# Shaping a minibinder for an SbtR-like domain

Our target was the transcriptional regulator SbtR-like C-terminal domain-containing protein from Actinomycetes.

Target sequence: MVESGIDAVAEAGPALGGSLPPGEALDRWIQRFAELLGTKRGLASALHSGDPAFAGLPDYFTSRLGPALEALLDAARADGAVRGDVDAEEVLHAITVLCRPVPGRGPEYNRRVVGVFVDGLRTRR

Starting binder: SSEVERIVEELIRVFPENEKILRAFLEEYLRAEGEEKRILGNFMKKLRPLVKRMEREGYDDEEAGDIVEILVKAFLWERSQ

Every structure and binding effect here was computed rather than measured, and could be mistaken.

## Helices 3 and 4 of the binder

The first candidate was Arg53Ser+Phe75Arg, at binder residues that only grazed the target's Ser45 and Ala53, respectively. As modeled, it appeared to leave binding unaffected, so the starting design remained the baseline. Ser53 made no lasting contact and Arg75 still grazed target Ala53, suggesting both positions were peripheral.

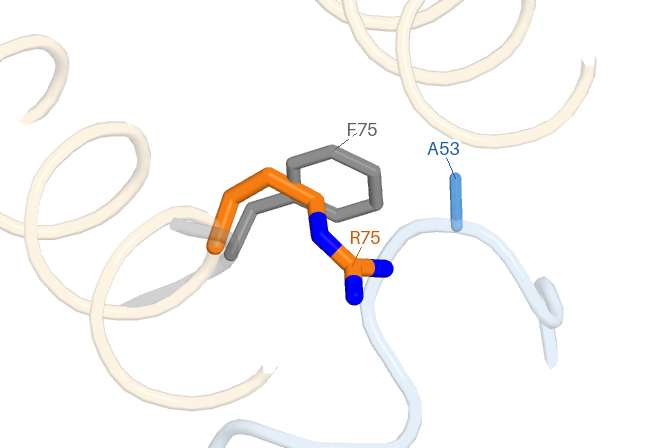
Phe75Arg beside target Ala53, with the old side chain gray, the new one orange and the target blue. These views use one predicted model apiece and draw its polar contacts as dashes; the discussion ignores those that don't recur across predictions.

Next came Leu50His+Glu63Asp. Leu50, on helix 3, lay against target Phe54, while Glu63, on helix 4, had no regular partner. In a word, the prediction was better, and this became the baseline. His50 kept target Phe54, added Ser45 and Ala46, and hydrogen-bonded to the Gly42 backbone. Asp63 formed a salt bridge with target Lys40. Either new polar link could have helped.

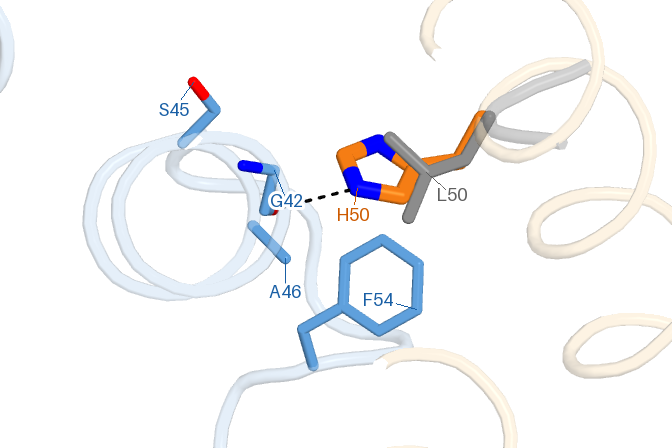
Leu50His among target Gly42, Ser45, Ala46 and Phe54.

Glu62Phe+Phe75Tyr changed helix 4, where Glu62 had no lasting contact and Phe75 brushed target Ala53. It likely made a looser binder than the baseline. Neither new ring gained a partner, and binder Lys46 stopped packing against target Asp51, but the contacts offered no clear cause.

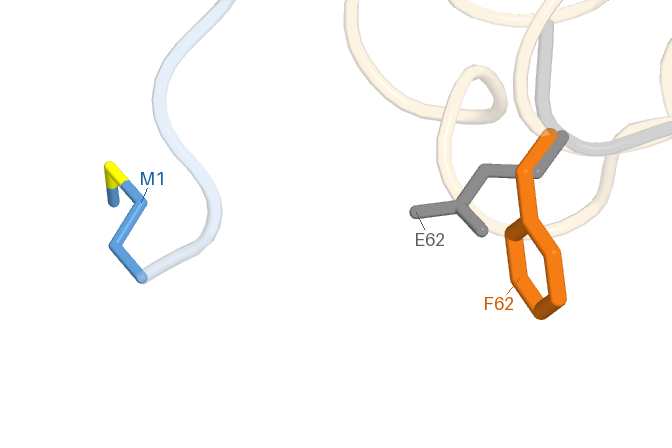
Glu62Phe near target Met1.

In Phe43Leu+Arg53Phe, both on helix 3, Phe43 had covered target Ala53 and Phe54, and Arg53 had skimmed Ser45. Adding these swaps was expected to make binding much weaker. No reliable placement emerged. Losing the aromatic ring at 43 may have mattered, though I couldn't separate the swaps.

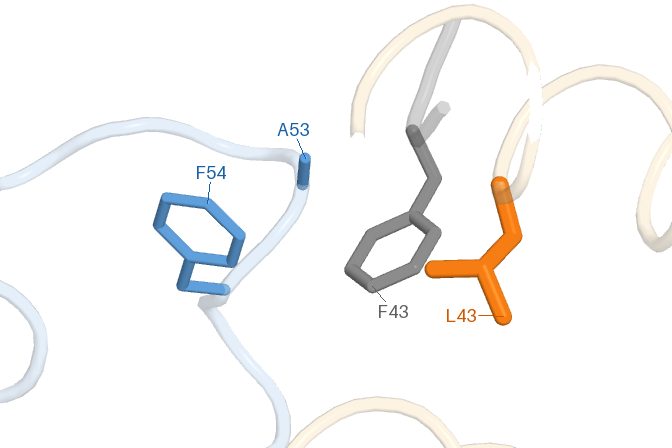
Phe43Leu with target Ala53 and Phe54.

Asp66Leu+Ile67Leu altered helix 4, where Asp66 formed a salt bridge with target Lys40 and Ile67 met Lys40, Gly42 and Leu43. This variant showed reduced predicted binding. Leu66 touched target Ser4, Gly5 and Lys40, while Leu67 kept Gly42 and Leu43. The salt bridge and binder His50's hydrogen bond were gone, and the added packing apparently didn't compensate.

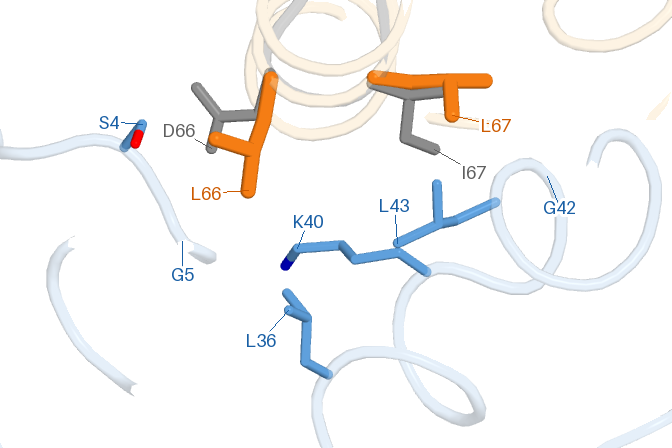
Asp66Leu+Ile67Leu amid target Ser4, Gly5, Lys40, Gly42 and Leu43.

## Around the target's Phe54 and Tyr60

With Leu71Tyr+Glu78Leu, Leu71 had nestled against target Ala46, Phe54 and Leu57, and Glu78 against Gly56. The pair appeared highly detrimental to predicted binding. The binder couldn't be placed with confidence, perhaps because tyrosine was too large and polar for that hydrophobic patch.

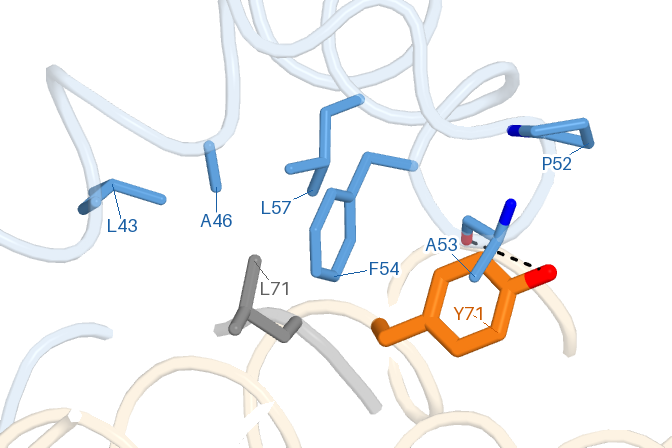
Leu71Tyr facing target Leu43, Ala46, Phe54 and Leu57.

Leu47Gly+Glu69Val replaced a leucine that grazed target Phe54 and a glutamate without a steady partner. As modeled, it appeared to impair binding severely, leaving no dependable arrangement to inspect. Glycine and valine both form helices less readily than the residues they replaced, so I suspected the fold.

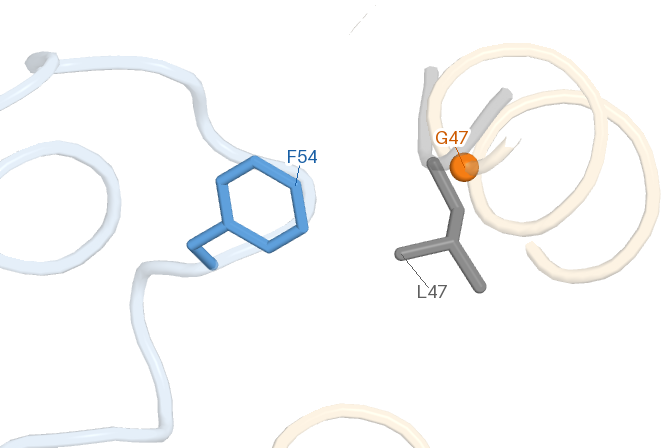
Leu47Gly, overlaid on the earlier design's pose, near target Phe54.

Then came Ile70Val+Trp77Tyr on helix 4. Ile70 had touched target Ile6 and Leu43, and Trp77 had spanned Asp59, Tyr60 and Ser63. I'd sum up the prediction as much worse. Val70 traded target Ile6 for Leu57 and Tyr60, and Tyr77 lost Asp59. The smaller side chains may have filled this surface less well.

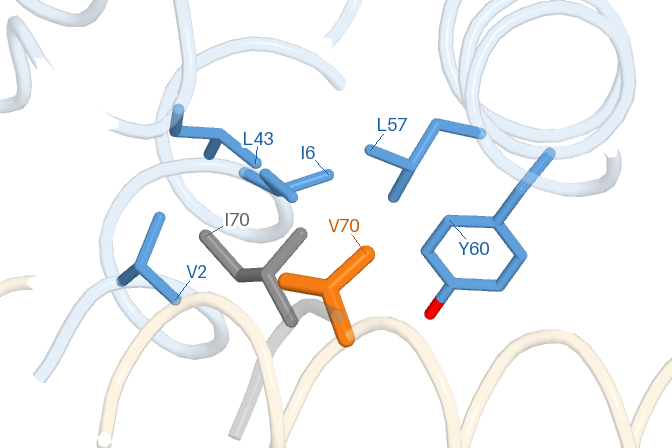
Ile70Val with target Ile6, Leu43, Leu57 and Tyr60.

Trp77Ala+Arg79Met changed that same tryptophan and a nearby arginine with no lasting contact. The predicted result was a far looser binder. Neither new residue held on to the target, and the binder sat differently, consistent with the broad tryptophan ring serving as an anchor.

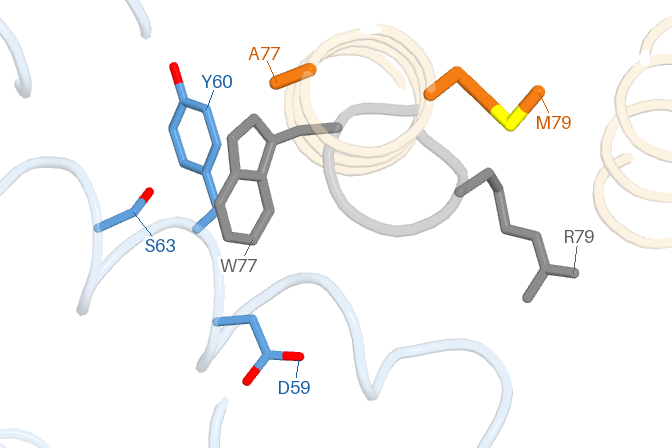
Trp77Ala+Arg79Met with target Asp59, Tyr60 and Ser63.

In Lys46Pro+Glu69Lys, Lys46 had formed a salt bridge with target Asp51 and touched Ala53, while Glu69 was unengaged. Adding these was expected to weaken binding greatly. Pro46 lost both partners, Lys69 reached target Ser4, and the binder shifted. Proline removed a matched charge and probably disturbed helix 3 too.

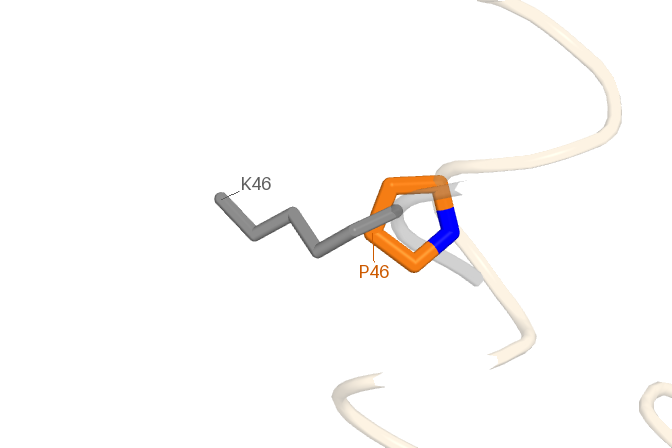
Lys46Pro, with the old binder overlaid on the new pose.

## Along helix 4 and the loop before it

Ile67Thr+Glu78Lys changed the isoleucine beside target Lys40, Gly42 and Leu43, and the glutamate beside Gly56. The variant showed improved predicted binding and became the baseline. Thr67 kept target Gly42 and Leu43, hydrogen-bonding to the latter's backbone. Lys78 added a salt bridge with target Asp59. Reversing the charge near that aspartate plausibly helped, though neither swap was tried alone.

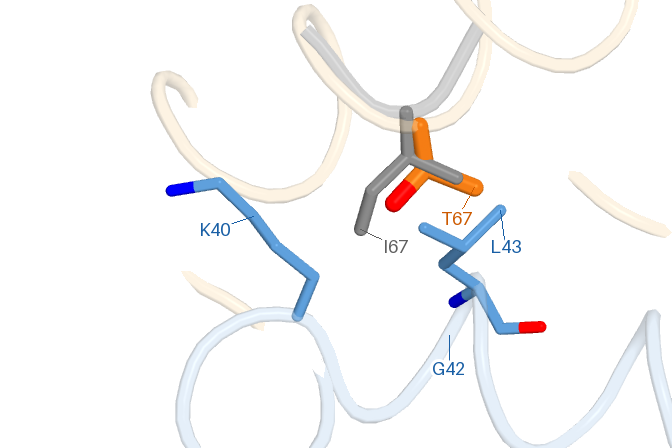
Ile67Thr beside target Lys40, Gly42 and Leu43.

For Tyr59Trp+Trp77Arg, the binder's loop residue Tyr59 had rested on target Arg41 and Gly42, and Trp77 on Asp59, Tyr60 and Ser63. In brief, the prediction was much worse. Trp59 met target Gly42 and Ser45, while Arg77 paired with Glu3 and kept only Tyr60 of its former partners. A salt bridge was perhaps a poor substitute for broad ring packing.

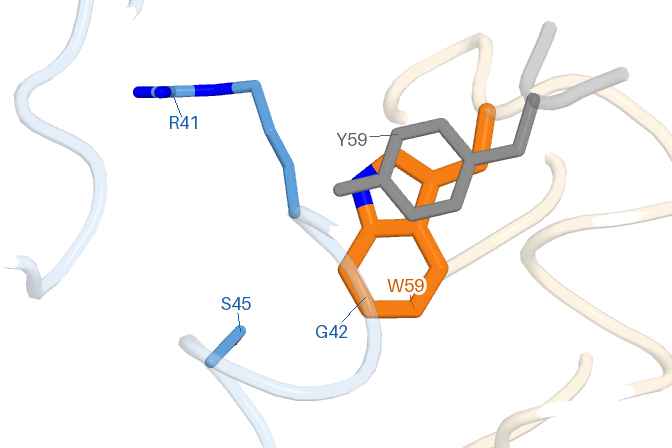
Tyr59Trp near target Arg41, Gly42 and Ser45.

Phe43Tyr+Ala74Val involved the ring on target Ala53 and Phe54 and the helix 4 alanine against Leu57 and Tyr60. It was predicted to make a much looser binder. Tyr43 kept its partners and Val74 added target Gly56, but binder Ile70 lost target Leu43 and binder Lys78 lost Gly56. Valine may have propped the helix away, although the new hydroxyl could also have hurt.

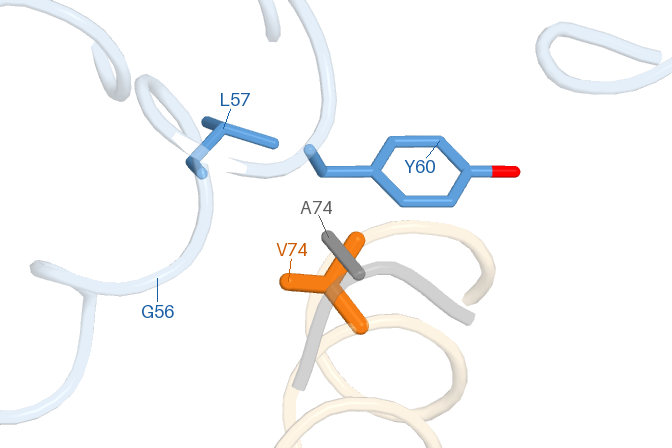
Ala74Val against target Gly56, Leu57 and Tyr60.

In Glu17Ser+Lys73Glu, loop residue Glu17 had no regular partner, and Lys73 brushed target Asp7 and Tyr60. With these swaps, binding was expected to be weaker. Ser17 stayed unengaged and Glu73 hydrogen-bonded to target Tyr60, while binder His50 and Asp63 lost some packing. I suspected repulsion between Glu73 and target Asp7.

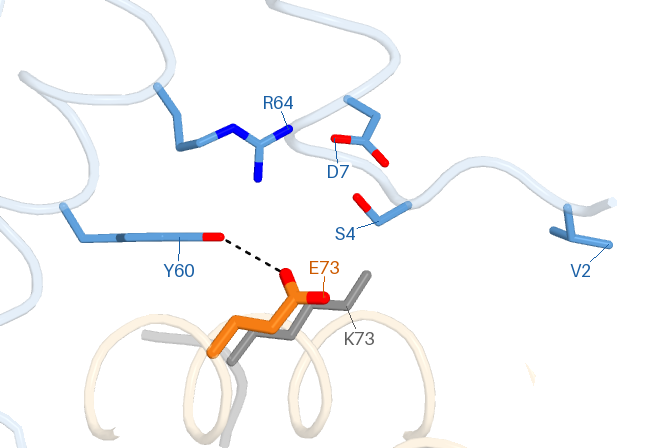
Lys73Glu among target Ser4, Asp7, Tyr60 and Arg64.

Asp66Tyr+Ala74Asn replaced a charge partner of target Lys40 and the alanine against Leu57 and Tyr60. This variant showed sharply reduced predicted binding. Tyr66 and Asn74 hydrogen-bonded to the target backbone at Ile6 and Ala55, respectively, but binder positions 66 and 78 lost their salt bridges. Those losses, or crowding at 74, probably outweighed the gains.

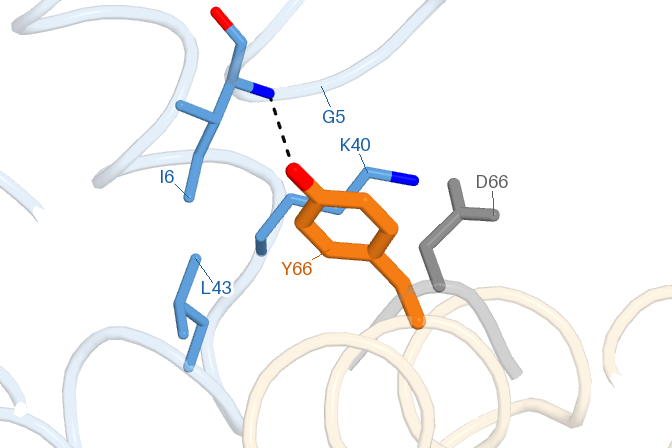
Asp66Tyr with target Gly5, Ile6, Lys40 and Leu43.

Ala74Gln+Trp77Tyr changed two residues that both leaned on target Tyr60. It appeared strongly detrimental to modeled binding. Gln74 hydrogen-bonded to the backbone of target Ala53, Gly56 and Leu57, yet Tyr77 lost Asp59, and binder Lys78 lost both Gly56 and Asp59. Extra bulk at 74, a smaller ring at 77, or both could have been responsible.

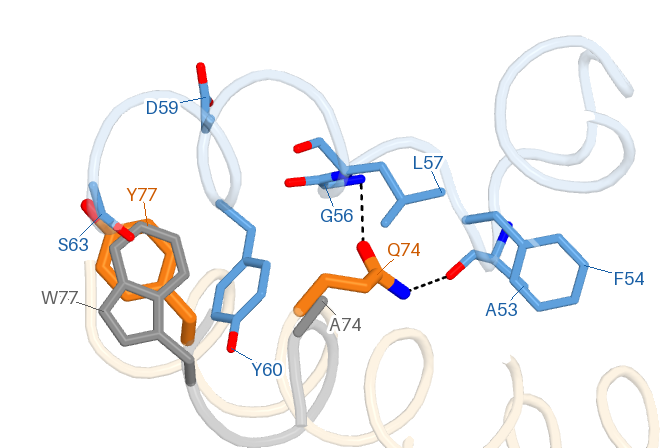
Ala74Gln+Trp77Tyr facing target Ala53, Gly56, Leu57, Asp59, Tyr60 and Ser63.

In Leu47Thr+Lys78Arg, Leu47 had skimmed target Phe54, and Lys78 had touched Gly56 and paired with Asp59. As modeled, binding appeared essentially unaffected, and the baseline stood. Thr47 still skimmed target Phe54, and Arg78 kept the salt bridge while adding Ala55. Despite some packing lost elsewhere, either positive side chain seemed to serve.

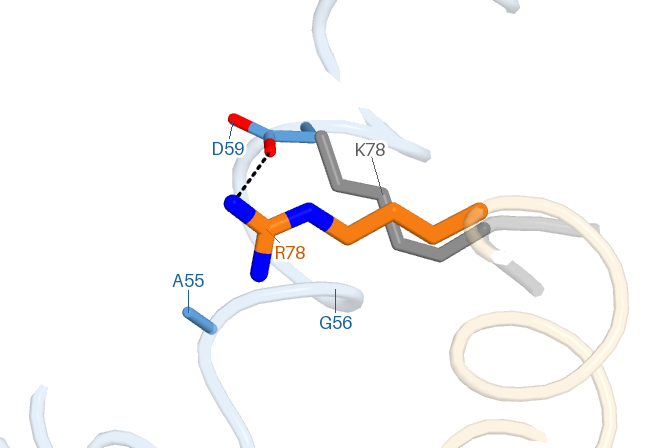
Lys78Arg beside target Ala55, Gly56 and Asp59.

Lys20Glu+Tyr59Glu changed a helix 2 lysine without a steady partner and the loop tyrosine on target Arg41 and Gly42. The pair appeared beneficial to predicted binding and became the baseline. Glu20 stayed unengaged, Glu59 hydrogen-bonded to the backbone of target Gly42, and binder Asp66 gained target Ser4 and a hydrogen bond to the Gly5 backbone. An acid may have suited the surroundings of target Lys40 and Arg41, though I couldn't exclude a role for Glu20.

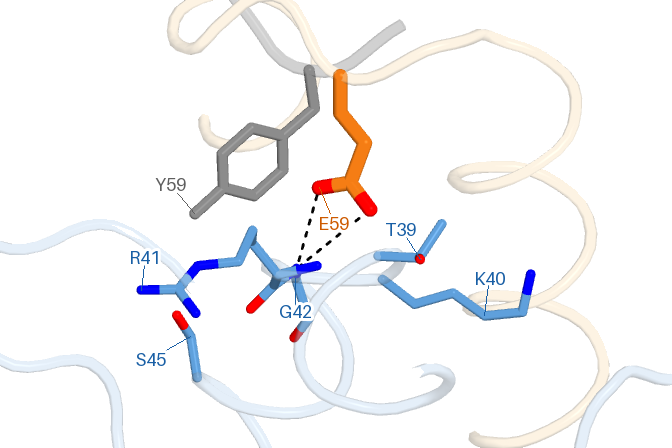
Tyr59Glu near target Thr39, Lys40, Arg41, Gly42 and Ser45.

## The whole interface

The best design carried Leu50His+Glu63Asp, Ile67Thr+Glu78Lys and Lys20Glu+Tyr59Glu. It was predicted to bind far better than the start, with a confidently modeled interface.

Final binder: SSEVERIVEELIRVFPENEEILRAFLEEYLRAEGEEKRILGNFMKKLRPHVKRMEREGEDDEDAGDTVEILVKAFLWKRSQ

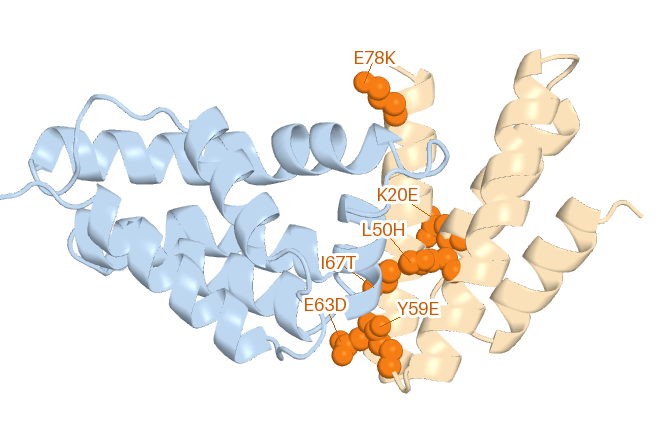
The final complex, with the target pale blue, the binder pale orange and the changed side chains as orange spheres.

So what did this target want? The predictions favored a hydrophobic core on binder helices 3 and 4: Phe43 and Leu71 around target Phe54, Ile70 against target Ile6 and Leu43, and a small Ala74 and broad Trp77 on target Tyr60.

Around that core, they favored matched polar groups. The binder's His50 and Glu59 bonded to the backbone of target Gly42, and its Asp63 and Asp66 paired with target Lys40. Its Lys46 faced target Asp51, and lysine or arginine at 78 faced target Asp59.

Because the swaps came in pairs, these preferences remained inferences. Still, the predictions argued against enlarging binder position 74, replacing Phe43 or Trp77, putting tyrosine at 71, removing the acid at 66, or placing glycine or proline in helix 3. Extra hydrogen bonds did not rescue candidates that gave up existing salt bridges and packing.